# Reshaping a nanobody against a Thalassobacter glyoxalase

The most distinctive residue of this site was a methionine on a loop of the target, a glyoxalase from Thalassobacter. In the starting model, phenylalanines and a threonine from the nanobody (VHH) gathered around it. No binder here was ever made or assayed, so all structures and outcomes are predictions.

Target sequence: MTFIPGTILWTELMTSDPHAAAAYYNRTAGWTVEEVDMGTGPYHVARIGDTMVAGIMGMPEGMEDVEPYWLSYIGVQDVDATAAEAEAAGATIIQPPFEVQGVGRMTILKDPFGAQIAYMTPSG

Starting nanobody: EVQLVESGGGQVETGGSLRLSCQASGSISFFQFVAWFRQRPGKEREFVATIFSGDDRTTYGSSVKGRFTISRDNAKSTVYLQMNSLKPEDTAVYYCYAQAAMFGSWGQGTQVTVSS

Predicted structure:
């Protein structure tokens, strides 16, 4: 996959009510949402025209009181090196670099300011 | 691939206590959140408790709040569910769930049986 290092490659919302979220972002941002099968359960792809703009995922049923969150993925050339450099700069590792078959290699961090962020090296 | 293994289930008397453990290959502290669910006989799987990595925020299902405590031990890469004041209604298979990015993983479950 060709990408510009340092750009956000993807972002996704984890929420207990993905259908309500889809309706909300349709109203506020014009997103049209299509459910796709990612093999891990339903995944909702949001679009503006033909452009994919974000994902929306549902939490397991029963988690209605659990706080939703966004996760953005910054594309980098070497996520292992980036994770090490980020930790040295004050980030907390939430998930050390791991491989996702067919997608790429990624890490999830809390930056020094308390915000959650992922970095990813897409598969080739 | 992530594999989750629950342990600590068993049979206990009403009013007793059990502690369940959930351990993942690679470390449980490296997930965005870890949650416990249970499936009581003849019922759908239901939420019990969750703990978020980073700030250790917790949320509990209403039927267990005040009796169950979820916690994390990063040194052992383990998430625990401490179950106190157990009731026969808590009899269920308890499952661990862990979320990493867009992927969720379920454990195989551990049986808890609370006798009268």

Numbering runs sequentially along each chain, without an antibody scheme. That methionine was target M63, enclosed by binder F33, F37, F47 and T50. Elsewhere, CDR1 lay along target I94 and Q95, CDR2 reached target V66, E67 and Y69, and CDR3 met a methionine-rich patch. Every change below was made in the binder, and each mutant was compared with the best design so far.

## Mutant 1

The changes were F to D at position 31 in CDR1 and Y to A at position 97 in CDR3. F31 had grazed target I94, and Y97 had rested on target P60. The calculation strongly disfavored the pair, which was dropped. No reliable binding pose emerged. Losing either ring could have removed support for the loops or the interface.

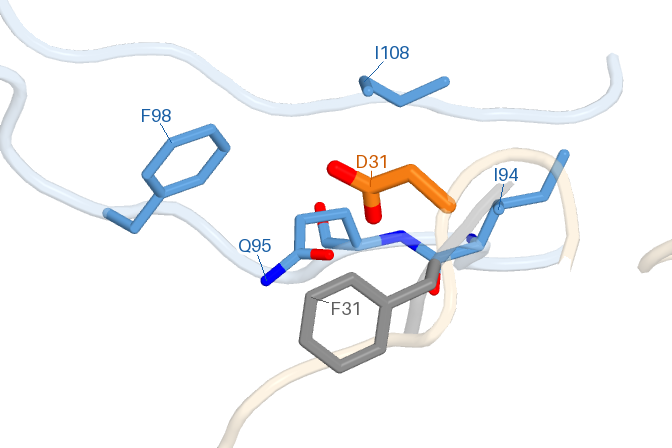
F to D at position 31, overlaid on the earlier pose near target I94, Q95, F98 and I108, with the old side chain gray, the new one orange and target residues blue. Each close-up shows one of several predicted models, with close polar atoms joined by dashes; a bond that most other predictions lack is treated as absent in the text.

## Mutant 2

Position 29 in CDR1 went from S to H. The serine had made no lasting contact with the target. This change was favored by the calculation and carried forward. H29 only brushed target Q95, too little to explain the gain.

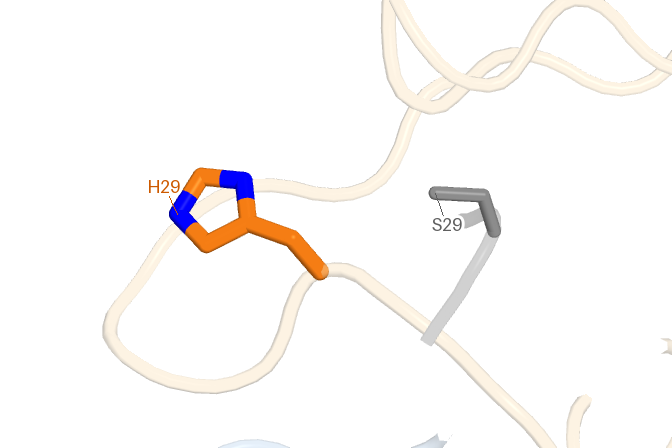
S to H at position 29, with the old binder overlaid on the new pose and no target residue near enough to draw.

## Mutant 3

Q to S at position 99 shortened a CDR3 residue that had leaned on target M14. The calculation disfavored it, so Q99 stayed. Serine only skimmed target M14 and M57, and the neighbors shifted: binder F33 traded target Y69 for M14, A101 gained Y73 and I108, and F103 lost target V100. Glutamine's length probably helped fill this space.

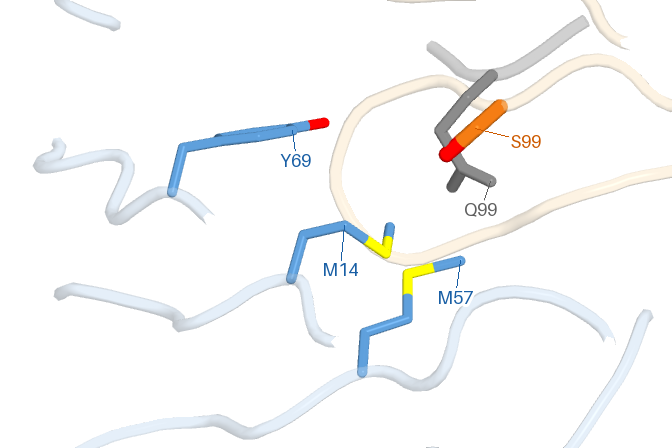
Q to S at position 99, with target M14, M57 and Y69.

## Mutant 4

This mutant combined G to R at position 54 in CDR2 with G to A at position 104 in CDR3. G54 had formed a backbone hydrogen bond to target K110, while G104 had no consistent partner. The combination was heavily disfavored and discarded.

R54 kept the bond and lay against target I94, K110 and Q116, while A104 grazed target T40 and M57. Binder F33, T50 and Q99 lost target Y69, V66 and M14, respectively, as other contacts formed. This mutant alone could not show which change was responsible.

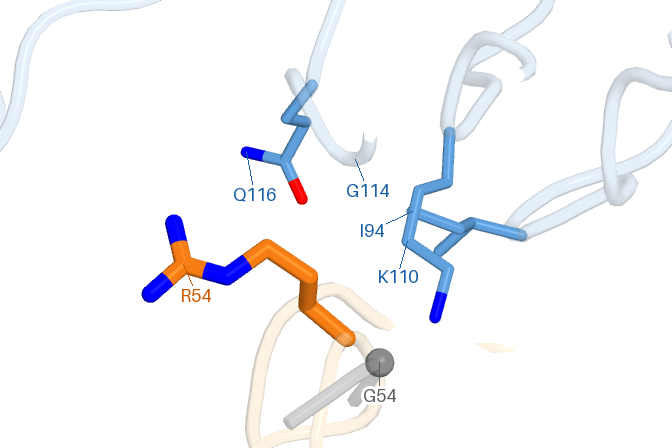
G to R at position 54, with target I94, K110, G114 and Q116.

## Mutant 5

Two CDR3 neighbors changed, A to S at position 101 and M to N at position 102. A101 had lightly touched a mostly nonpolar pocket that included target Y73, F98, M106 and I108, and M102 had sat against target Y43. Disfavored by the calculation, both were set aside.

S101 hydrogen-bonded to target Y73, and N102 contacted target Y43 and M57. Polar groups must shed water to enter a greasy patch, and the new bond may not have repaid that cost.

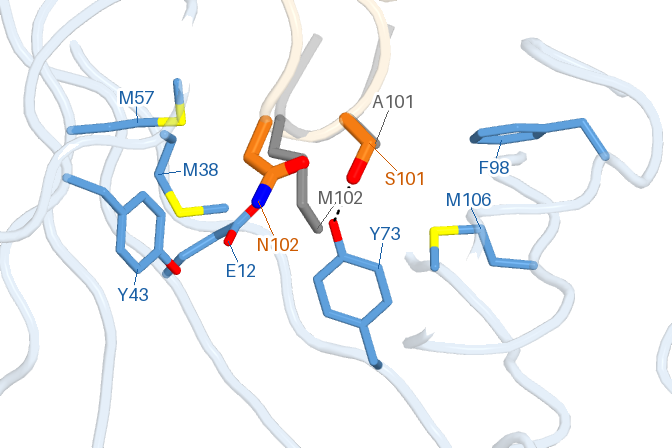
A to S at position 101 and M to N at position 102, with target residues including Y43, M57 and Y73.

## Mutant 6

G to A at position 104 was tried alone, at a residue with no regular target contact. The calculation disfavored it sharply, and glycine stayed. The mutant had no dependable pose. Glycine allows backbone angles and tight spaces that other residues do not, so CDR3 may have needed it for its shape. This change could also account for mutant 4.

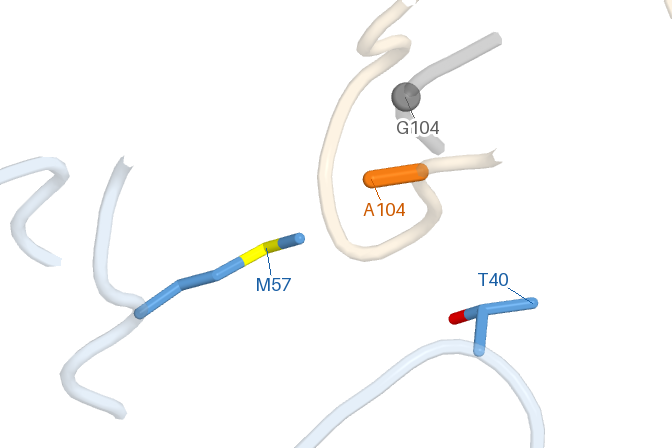
G to A at position 104, with target T40 and M57.

## Mutant 7

In CDR2, G to R at position 54 came with R to K at position 57. G54 had bonded to target K110 through its backbone, and R57 had formed a salt bridge with target E67. The calculation favored this mutant, which became the best design so far.

K57 preserved the salt bridge. R54 kept the backbone bond, lay along target K110 and Q116, and hydrogen-bonded to the backbone of target G114. That added reach is a plausible reason for the gain, although neither change was tried alone.

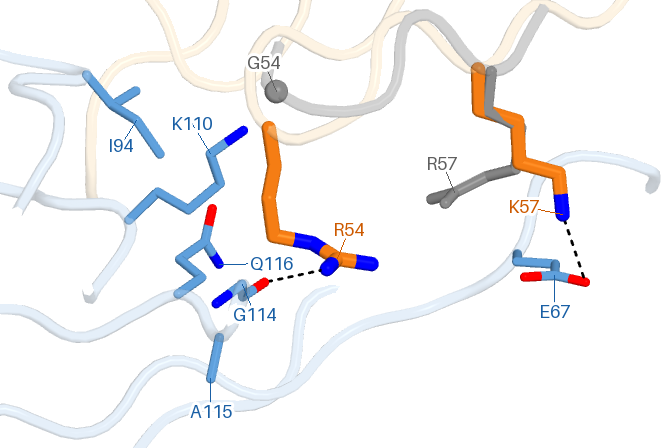
G to R at position 54 and R to K at position 57, with target residues including E67, K110, G114 and Q116.

## Mutant 8

The changes were F to L at position 30 in CDR1 and A to V at position 100 in CDR3. F30 had by then settled on target P96, and A100 had just reached target Q95. Together they were favored, and both were kept.

L30 nestled against target Q95 with a backbone hydrogen bond, and binder V100 met target Q95 and F98. Binder S27 gained a backbone bond to Q95, while binder Q32 gained contact and a hydrogen bond with target Q116. The pair seemed to seat CDR1 more snugly.

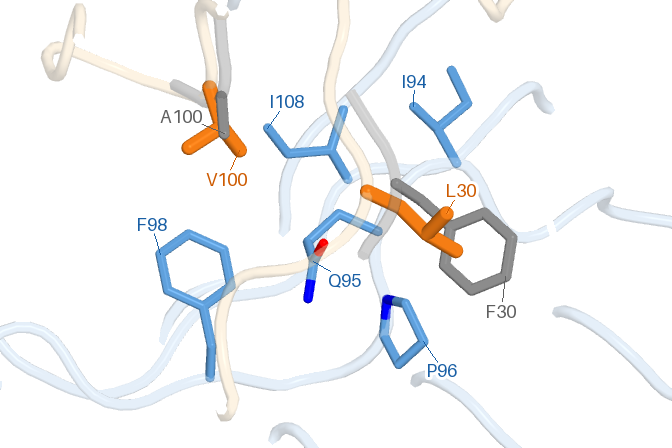
F to L at position 30 and A to V at position 100, with target residues including Q95, P96 and F98.

## Mutant 9

F to M at position 31 was paired with G to E at position 104. F31 had brushed target I94 and Q95, and G104 had brushed target T40. The calculation came out strongly against the mutant, and it was dropped.

M31 made the same faint contacts, and E104 pressed on target M57. The hydrogen bonds from binder S27 to target Q95 and binder Q32 to target Q116 disappeared. Losing the glycine was again a likely cause, though M31 may have contributed.

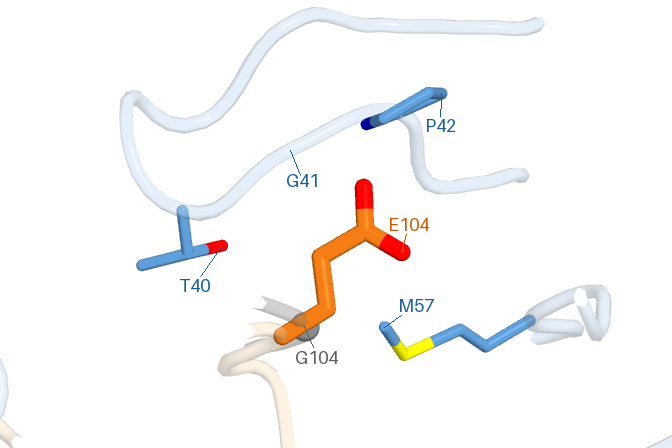
G to E at position 104, with target T40, G41, P42 and M57.

## Mutant 10

M to F at position 102 replaced the side chain resting on target Y43. The calculation neither favored nor disfavored it, so methionine stayed. F102 touched target M38 and V100 as well as Y43. The patch apparently accepted either hydrophobic residue, with no predicted reward for the extra contact.

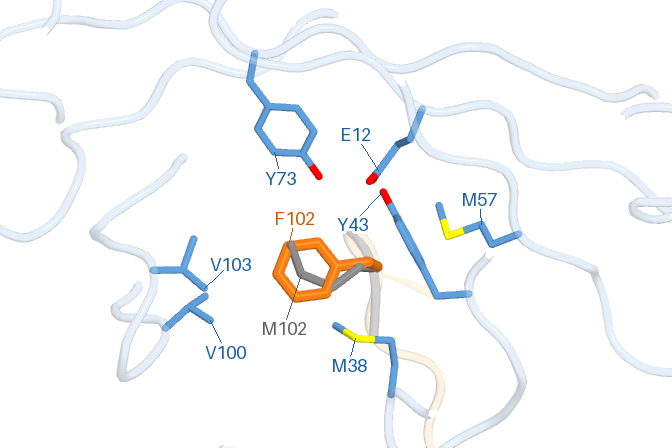
M to F at position 102, with target residues including M38, Y43 and V100.

## Mutant 11

This mutant carried S to G at position 27 in CDR1 and R to F at position 54. S27 had made a backbone bond to target Q95, and R54 had engaged target K110, G114 and Q116. It was disfavored and not kept.

G27 lost touch with the target, and F54 retained K110 and Q116 but not the G114 bond. Binder I28 left target F98, and L30 moved its backbone bond from target Q95 to I94. The rearranged CDR1 may have mattered as much as the missing arginine.

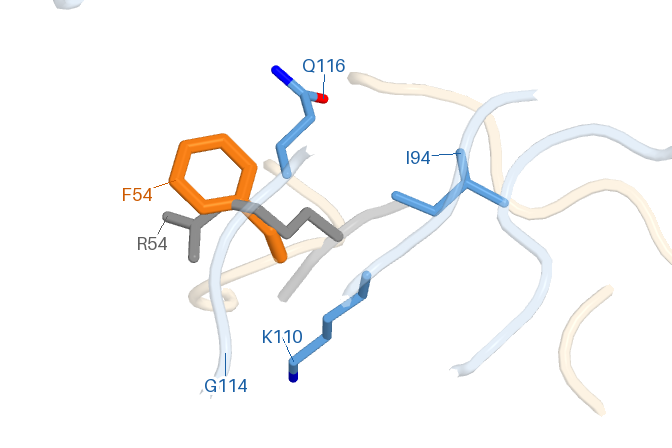
R to F at position 54, with target I94, K110, G114 and Q116.

## Mutant 12

CDR2 received F to Q at position 52 and R to M at position 54. F52 had covered target V66 and Y69, and R54 had touched target K110, G114 and Q116. The calculation rated this about level with the best design so far, which stood.

Q52 kept target V66 and exchanged the Y69 contact for a hydrogen bond to the E67 backbone. M54 lay across target I94, K110, A115 and Q116, keeping the backbone bond. The G114 bond therefore looked dispensable, at least in this pairing.

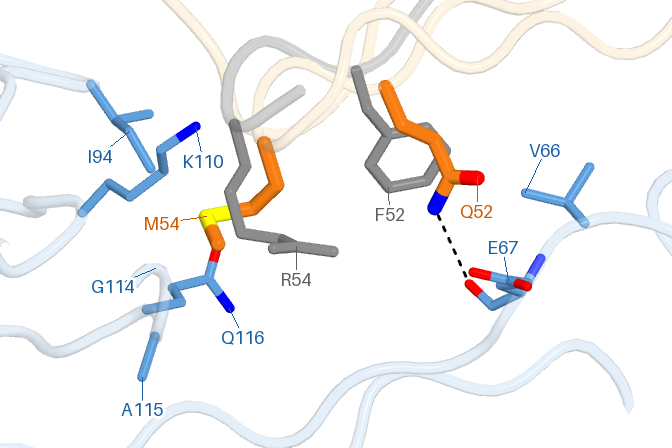
F to Q at position 52 and R to M at position 54, with target residues including V66, E67, K110 and Q116.

## Mutant 13

Q to I at position 32 in CDR1 accompanied V to F at position 100. Q32 had touched target Y69 and I108 and hydrogen-bonded to Q116, while binder V100 had contacted target Q95 and F98. The pair was disfavored by a wide margin and discarded.

I32 retained only target Y69, and F100 only target F98. Binder S27 and I28 also lost their partners. Isoleucine cannot make glutamine's side-chain bond, and the bulky ring may have crowded CDR1, but the effects were not separated.

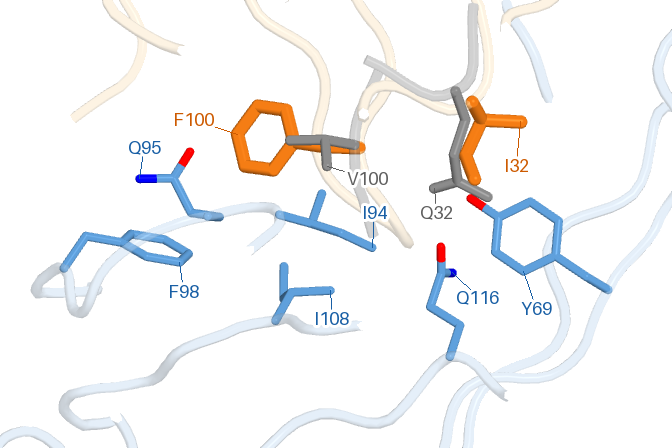
Q to I at position 32 and V to F at position 100, with the old binder overlaid on the new pose near target Y69, Q95, F98 and Q116.

## Mutant 14

I to V at position 28 trimmed a CDR1 residue lying against target F98. The calculation showed no real preference, and isoleucine remained. Valine still reached the ring, so the extra carbon seemed unnecessary.

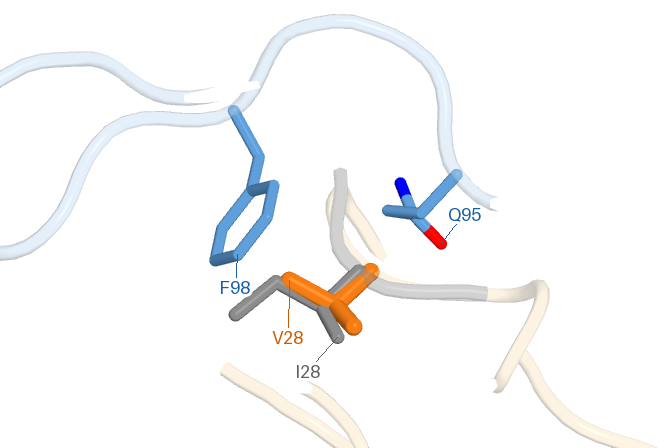
I to V at position 28, with target Q95 and F98.

## Mutant 15

H to S at position 29 was combined with G to A at position 104. H29 had grazed target Q95, and G104 target T40. The calculation disfavored the mutant, so neither change was adopted.

S29 still grazed target Q95, A104 had no persistent contact, and binder S27 lost its bond to Q95. The outcome agreed with mutants 2 and 6, although the penalty was milder than for A104 alone on the earlier design.

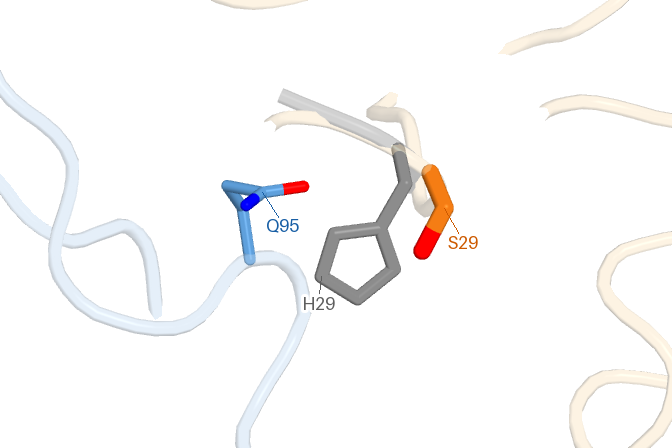
H to S at position 29, with target Q95.

## Mutant 16

The changes were L to Y at position 30 and S to G at position 53 in CDR2. L30 had rested on target Q95 with a backbone bond, and S53 had lightly touched target I94. This pair was disfavored and left behind.

Y30 spread over target I94, Q95 and P96 without that bond, and G53 lost contact. The bonds from binder S27 to target Q95 and binder R54 to target G114 also went. The larger ring may have displaced CDR1, or glycine may have loosened CDR2.

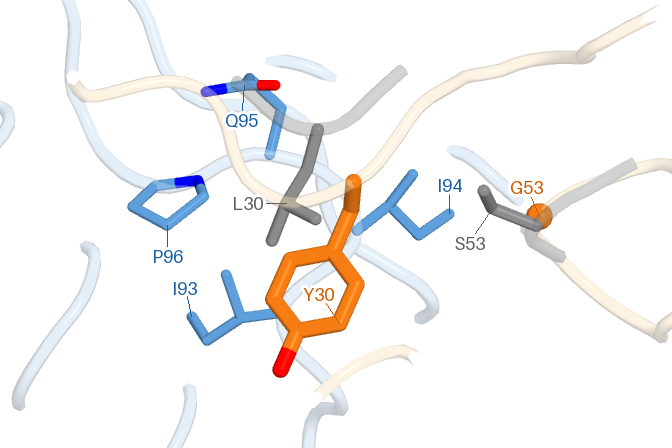
L to Y at position 30 and S to G at position 53, with target I93, I94, Q95 and P96.

## Mutant 17

F to I at position 31 came with M to F at position 102. F31 had skimmed target I94 and Q95, and M102 had leaned on target Y43. The calculation strongly disfavored the combination, and it was dropped.

I31 sat closer against target I94 and Q95, and F102 made broad contact around target Y43. However, binder S27 and L30 lost their bonds to target Q95, as did binder Q32 to target Q116. Since F102 alone had been neutral, I31 was the likelier cause, perhaps because F31 had braced CDR1.

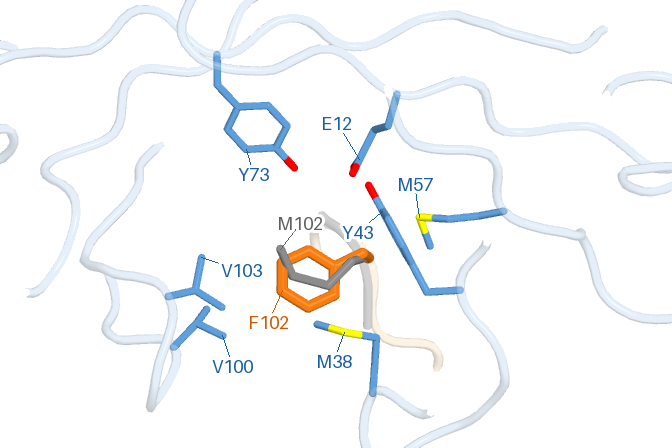
M to F at position 102, with target residues including M38, Y43, M57 and V100.

## What this target wants from a binder

The best design overall was mutant 8, carrying H29, L30, R54, K57 and V100. The calculation favored it greatly over the start and modelled its interface with confidence.

Final nanobody: EVQLVESGGGQVETGGSLRLSCQASGSIHLFQFVAWFRQRPGKEREFVATIFSRDDKTTYGSSVKGRFTISRDNAKSTVYLQMNSLKPEDTAVYYCYAQVAMFGSWGQGTQVTVSS

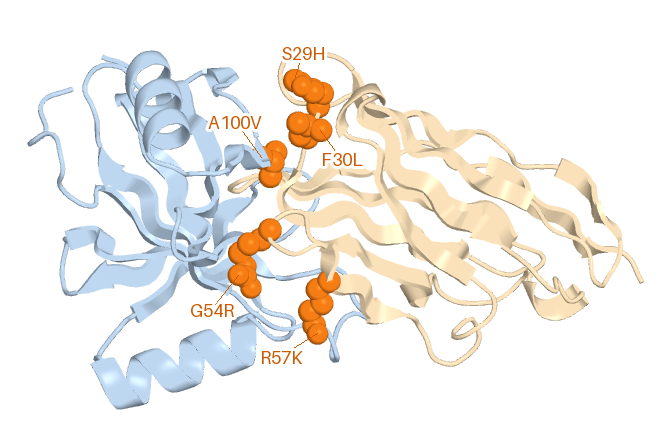
The whole final complex, with the target pale blue, the binder pale orange and side chains that differ from the start as orange spheres.

The predictions favored a CDR1 whose backbone bonded to target Q95 at binder positions 27 and 30, with glutamine at 32 reaching target Q116. Medium aliphatic residues suited the area around target Q95 and F98: isoleucine or valine at binder 28, leucine at 30 and valine at 100. Histidine was preferred to serine at 29, for unclear reasons.

Target P60, M63, V66 and Y69 were covered mainly by binder aromatics F33, F37, F47, F52, Y97 and W106, most of which were never varied. The predictions also favored glutamine over serine at binder 99 beside target M14, and accepted methionine or phenylalanine at 102 beside target Y43. A long side chain at 54, arginine or methionine, fitted along target K110 and Q116. K57 arrived with R54, but its salt bridge to target E67 was not among the final model's contacts.

The predictions argued against replacing binder G104, making 101 and 102 polar together and, less certainly, replacing F31 or putting large rings at 30 or 100. G104 and F31 made little contact with the target, yet every mutant that altered either was disfavored, so their likely job was to hold the loops in shape.